The surface that the binder covers on its target, mitochondrial acyl carrier protein 1 from rosids, has two parts. One is a helical stretch at the N-terminus, rich in hydrophobic and basic side chains. The other lies on the carrier domain, where a nonpolar patch borders several acidic residues. Every structure and binding verdict here comes from prediction, and none has been measured.

The target's sequence is MALRNAILRHLRVPVQTLGLNQSKIGFLGTIRSFSSHDDHLSREAVVDRVLDVVKSFPKVDPSKVTPEVHFQNDLGLDSLDTVEIVMAIEEEFKLEIPDKEADKIDSCSLAIEYVYNHPMSS

The starting binder, a helical miniprotein of 90 residues, is SMLDEMLRRMYERHVGEPVSPEALLVLKAVVASSPRLQLLHEMWAETSSEETKETIEDLVERLVERILERVSPEEMQRMKEEYLREAARQ

This is the first baseline. Every change is made in the binder, and each design is compared with the baseline, the best so far.

Arg36 forms salt bridges with target Glu90 and Asp99 and a hydrogen bond to the backbone of Ile97, while Glu65 bonds to the backbone of target Leu3 and Arg4. Does changing Arg36 to His and Glu65 to Ala do anything to binding? Yes, predicted binding weakens greatly, and the model cannot place the binder reliably. Histidine is shorter and mostly uncharged, and alanine's side chain makes no hydrogen bonds, so either loss could be responsible.

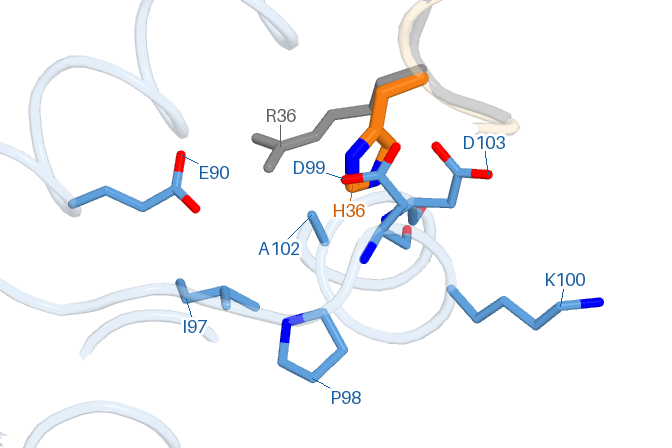
Arg36 to His, laid onto the baseline's pose near target Glu90, Ile97 and Asp99, with the old side chain gray, the new one orange and target residues blue. Dashes in these pictures mark polar contacts in a single prediction; only those that persist from model to model count as bonds in the text.

Ala23 rests against target Ile7, and Leu40 against target Val83. Can you tell whether Ala23 to Leu with Leu40 to Ile compromises binding? It does, according to the prediction. The binder shifts, and although Leu23 still meets target Ile7, Ile40 only grazes target Leu80 and Val83. Looser packing there is a plausible cause, though the two changes cannot be separated.

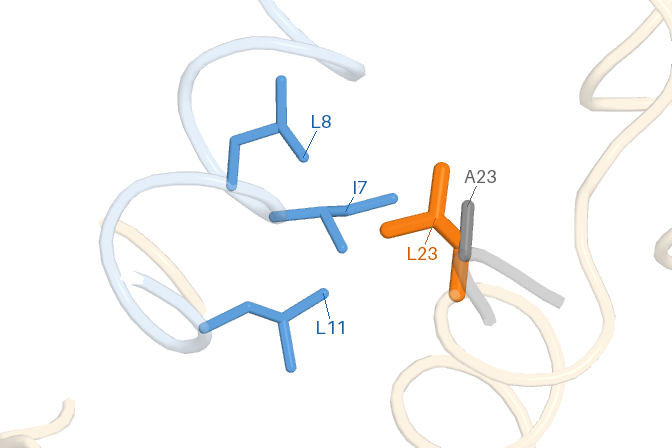
Ala23 to Leu, with target Ile7, Leu8 and Leu11.

Would Ala23 to Phe, beside target Ile7, and Arg66 to Met, at a salt bridge with target Glu90, be likely to loosen the binder's hold? Unlikely; the predicted hold stays about the same, and the baseline stands. In a shifted pose, Phe23 spreads over target Arg4, Ile7, Leu8 and Leu11, and Met66 lies along target Met87 and Glu90. Added packing may offset the lost charge pair.

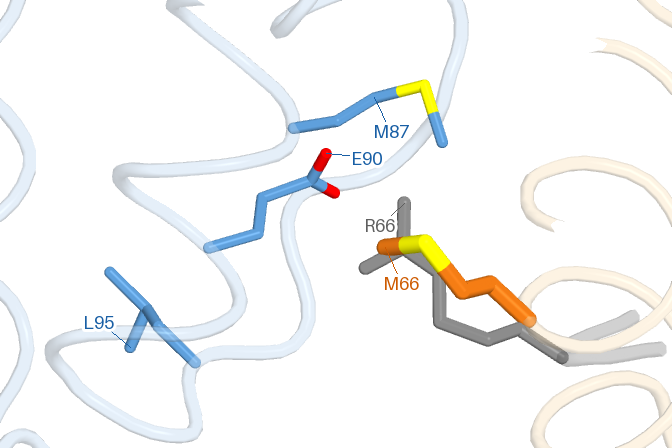
Arg66 to Met, with target Met87, Glu90 and Leu95.

Leu27 contacts target Ile7, and Leu40 contacts target Val83. Would a design with both changed to Val bind less well than the baseline? Yes, it is predicted to bind less well. No dependable pose emerges, so there are no new contacts to read. Valine is a carbon shorter and less suited to helices, which could matter at either site.

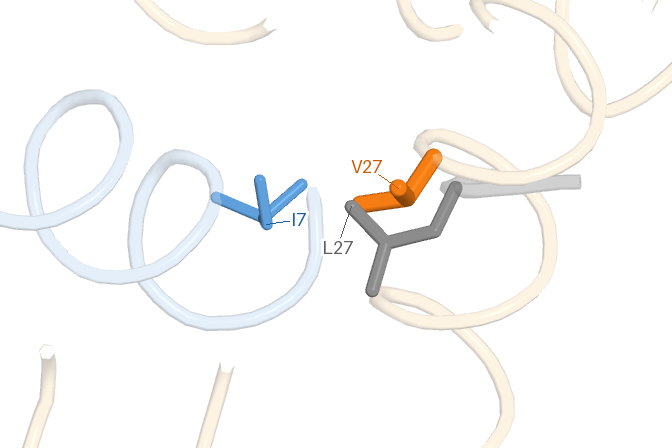
Leu27 to Val, with target Ile7.

Met43 lies against target Ser79 and Leu80. Does Met43 to Asn have any effect on binding? Yes, it weakens the modelled binding. The binder moves, and Asn43 keeps only the contact with target Leu80. A short polar amide is probably a poor cover for that hydrophobic side chain.

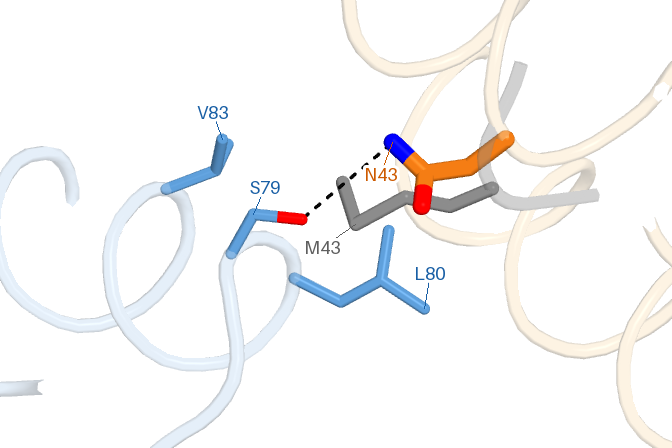
Met43 to Asn, with target Ser79, Leu80 and Val83.

Leu27 meets target Ile7, and Leu63 meets target Met87. Is binding compromised by Leu27 to Glu with Leu63 to Asn? No, predicted binding is about intact, though the baseline is kept. Both new residues retain their partners in a shifted pose. Arg36 loses its salt bridge to target Asp99 while Glu17 gains one to target Arg4, a trade that may help hide any cost of the polar side chains.

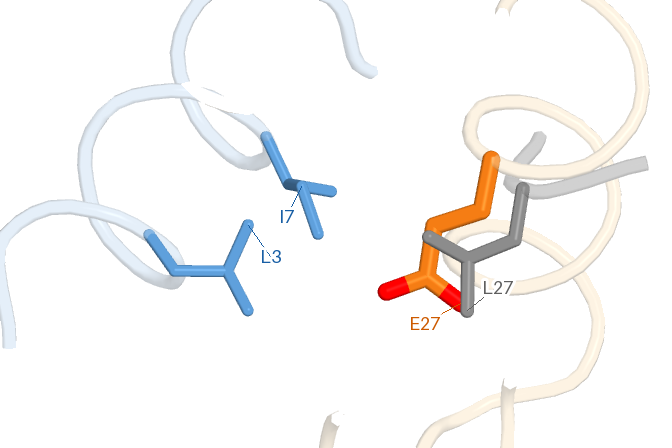
Leu27 to Glu, with target Leu3 and Ile7.

Glu17 sits just within reach of target Ala6 and Arg9, and Arg36 links target Glu90, Ile97 and Asp99. Would changing both to Lys loosen the hold? Yes, the hold is expected to suffer. Lys17 puts a positive charge near target Arg9. Lys36 keeps the salt bridge to target Glu90 but loses the one to Asp99 and the bond to Ile97. Repulsion may contribute, as may an amine's inability to serve as many partners as arginine's guanidinium group.

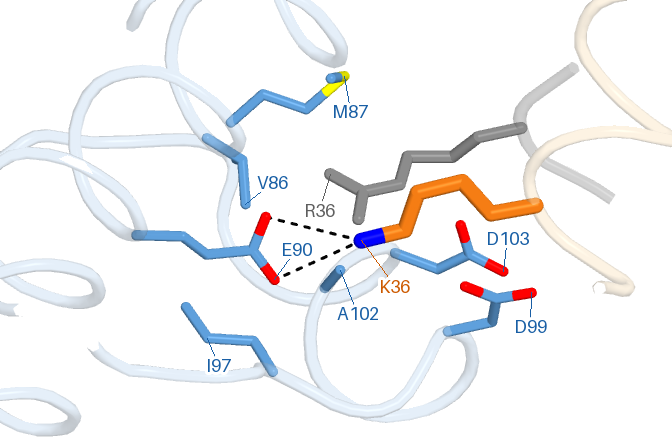
Arg36 to Lys, with target Glu90, Ile97, Asp99 and Ala102.

Leu59 leans on target Leu80 and Glu84. Would the Leu59 to His design bind less well than the baseline? Yes, less well in the model. His59 gains a hydrogen bond to target Glu84 and contact with Met87, but leaves Leu80. An exposed hydrogen bond competes with water and probably does not repay the loss of a nonpolar side chain here.

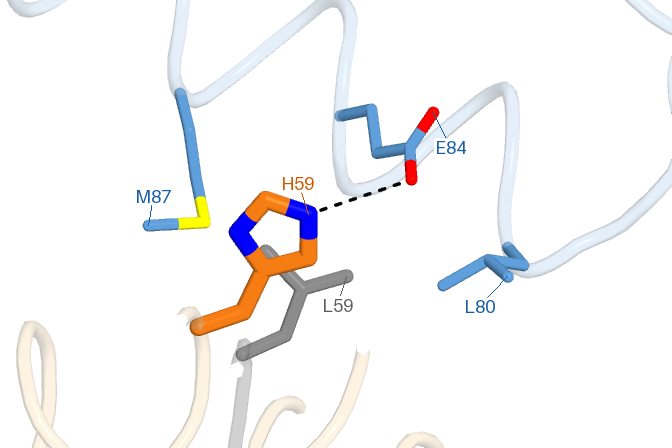
Leu59 to His, with target Leu80, Glu84 and Met87.

Does Met43 to Ile, over target Ser79 and Leu80, do anything to binding? Yes, it strengthens predicted binding, and this design becomes the baseline. Ile43 touches the same two residues, so the contacts alone do not explain the gain. A compact, branched side chain may fit here with less loss of freedom than flexible methionine.

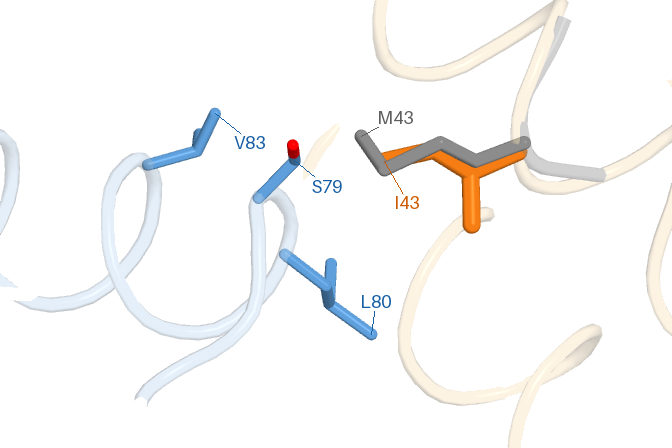
Met43 to Ile, with target Ser79, Leu80 and Val83.

Ile43 now covers target Ser79 and Leu80, and Glu61 adjoins target Leu3. Can you tell whether Ile43 to Leu with Glu61 to Met compromises binding? It does not; computed binding is much the same, and Ile43 stays. Leu43 contacts only target Leu80, and Met61 still meets target Leu3. Another branched hydrophobic residue seems acceptable at 43, unless Met61 masks a cost.

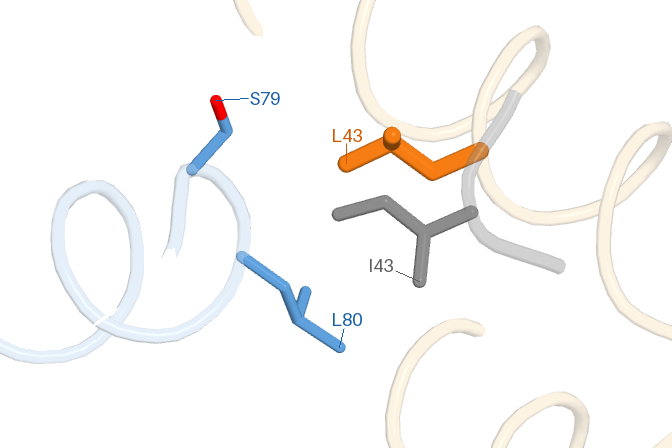
Ile43 to Leu, with target Ser79 and Leu80.

Leu39 touches target Ser79, and Arg66 pairs with target Glu90. Would Leu39 to Asn with Arg66 to Tyr be likely to compromise the hold? Yes, the predicted hold is far weaker, and the model settles on no trustworthy pose. Lost nonpolar contact at 39 could be the cause, as could a rigid ring replacing a long, flexible chain at 66.

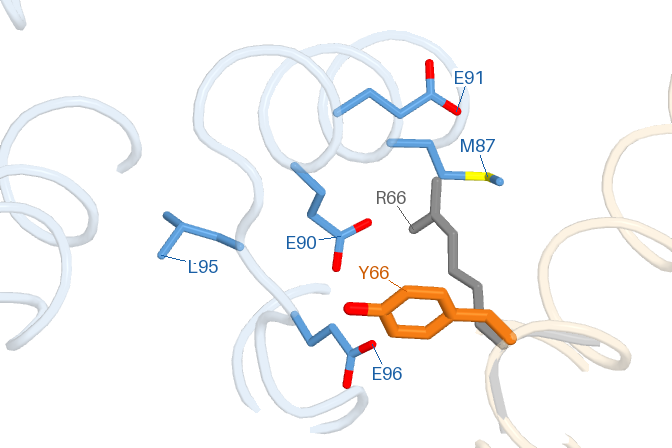
Arg66 to Tyr, laid onto the baseline's pose near target Met87, Glu90, Glu91 and Glu96.

Leu37 only brushes target Asp99, while the backbone of Val71 hydrogen-bonds to target Arg4. Would a design with Leu37 to Ile and Val71 to Pro bind less well? No, it is predicted to bind better, and both changes enter the baseline. Neither new residue holds a steady target contact. The binder shifts, and target Arg4 trades its hydrogen bonds for a salt bridge with binder Glu17 and contact with binder Val15. Proline may stiffen its loop, but neither change is tested alone.

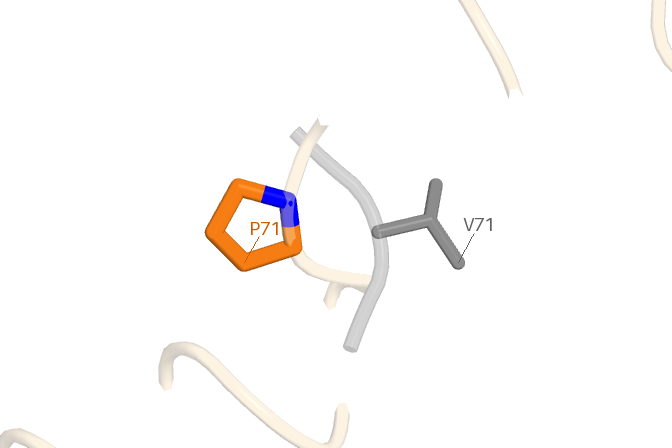
Val71 to Pro, with no target residue near enough to draw.

Ile56 rests on target Leu80, and Glu65 lies against target Ala2 and Leu3, bonding to the latter's backbone. Do Ile56 to Leu and Glu65 to Asp affect binding at all? Yes, they sharply weaken it in the prediction. Leu56 keeps its partner, but Asp65 hardly reaches the target, and Leu40 loses target Val83. Aspartate's shorter reach and poorer fit to a helix are suspects, though Leu56 may share the blame.

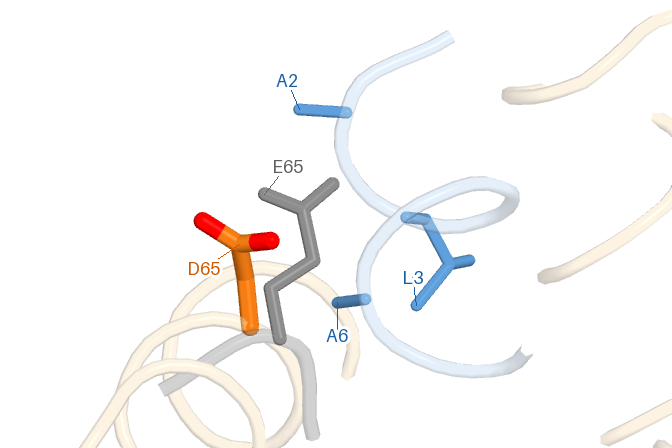
Glu65 to Asp, with target Ala2, Leu3 and Ala6.

Arg70 forms a salt bridge with target Glu96, while Tyr83 has no lasting target contact. Is binding compromised by Arg70 to Glu with Tyr83 to Trp? Yes, modelled binding is weaker. Trp83 finds no steady partner either, and Glu70 places a negative charge beside target Glu96. Turning attraction into repulsion is the likelier explanation.

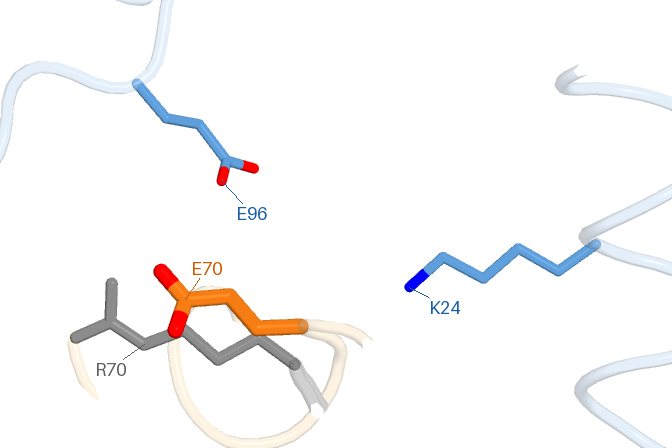
Arg70 to Glu, with target Lys24 and Glu96.

Arg66 pairs with target Glu90 and lies against target Glu96. Would Arg66 to Lys loosen the hold? Yes, the computed hold is looser. Lys66 keeps the salt bridge but loses contact with target Glu96. Since methionine is tolerated here alongside Phe23, the surface a side chain covers may matter as well as its charge.

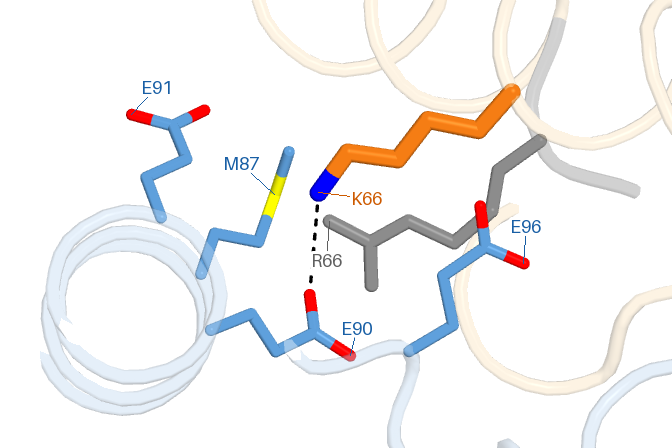
Arg66 to Lys, with target Met87, Glu90, Glu91 and Glu96.

His41 has no steady target contact, and Val64 just skims target Leu3. Would a design with His41 to Phe and Val64 to Ala bind less well than the baseline? No, the prediction has it binding better, and both changes are carried forward. Phe41 stays off the target and Ala64 remains marginal. Elsewhere, Glu69 gains contact with target Ala6 and Glu65 loses its hydrogen bond to target Leu3. These contacts give no clear reason; the benefit may lie within the binder's own fold.

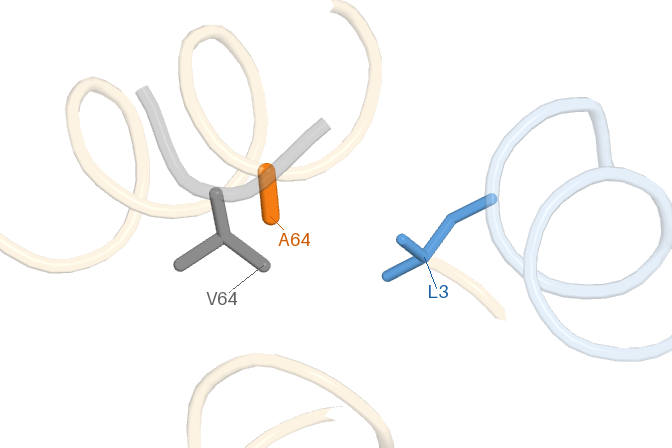
Val64 to Ala, with target Leu3.

Ile43 covers target Ser79 and Leu80, and Glu65 now touches only target Ala2. Do Ile43 to Met and Glu65 to Tyr make any difference to binding? Yes, they weaken predicted binding. Met43 keeps both partners and Tyr65 adds target Ala6, while Ala23 loses target Ile7. The result agrees with the earlier preference for isoleucine over methionine, though tyrosine may also contribute.

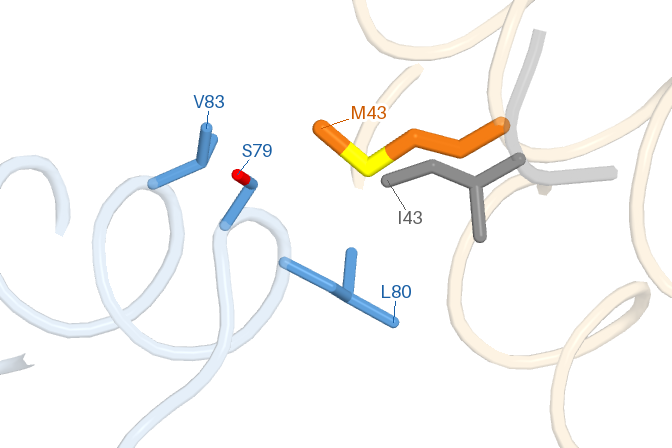
Ile43 to Met, with target Ser79, Leu80 and Val83.

Ser34 hydrogen-bonds to target Asp99, and Arg66 contacts target Glu90 and Glu96. Can you tell whether Ser34 to His with Arg66 to Asn compromises binding? It does, severely, in the model. The binder shifts, His34 scarcely meets target Asp99, and Asn66 only grazes target Glu91. Losing two polar links to the acidic patch at once probably explains the drop.

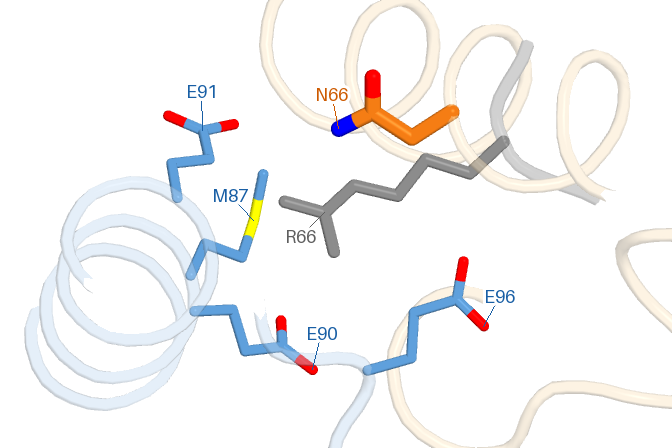
Arg66 to Asn, with target Met87, Glu90, Glu91 and Glu96.

The best design carries Leu37 to Ile, His41 to Phe, Met43 to Ile, Val64 to Ala and Val71 to Pro. It is predicted to bind far better than the starting binder, with a confidently modelled interface.

Its sequence is SMLDEMLRRMYERHVGEPVSPEALLVLKAVVASSPRIQLLFEIWAETSSEETKETIEDLVERLAERILERPSPEEMQRMKEEYLREAARQ

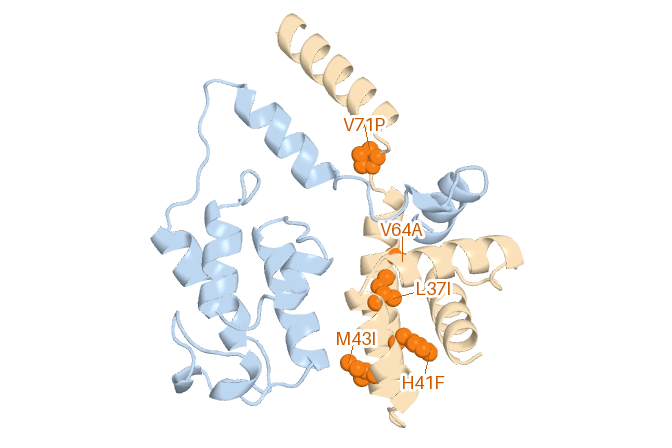
The final complex, with the target pale blue, the binder pale orange and the side chains that differ from the start as orange spheres.

At the target's acidic patch, the predictions favor Arg36 spanning target Glu90 and Asp99, Arg66 reaching target Glu90 and Glu96, and Ser34 bonding to target Asp99. Lysine is no equal substitute at 66, and designs replacing Arg36 also fare worse, although each has a second change.

Over target Ser79, Leu80, Val83 and Met87, they favor hydrophobic side chains: isoleucine at binder position 43, or perhaps leucine, and leucine at 59. Leu39, Leu40 and Ile56 complete this cover, though their roles are not isolated. Asn43 and His59 are each disfavored, whereas position 63 tolerates asparagine in one pairing.

At the target's N-terminus, binder positions 23 and 27 meet Ile7 and accept some variety, while glutamate at 65 is the safer choice, since every design replacing it falls behind. Pro71, Ile37, Phe41 and Ala64 are favored only in the pairs tested. The predictions argue against like charges facing each other, as with Lys17 near target Arg9 or Glu70 near target Glu96, and against shortening the long side chains that reach the acidic patch.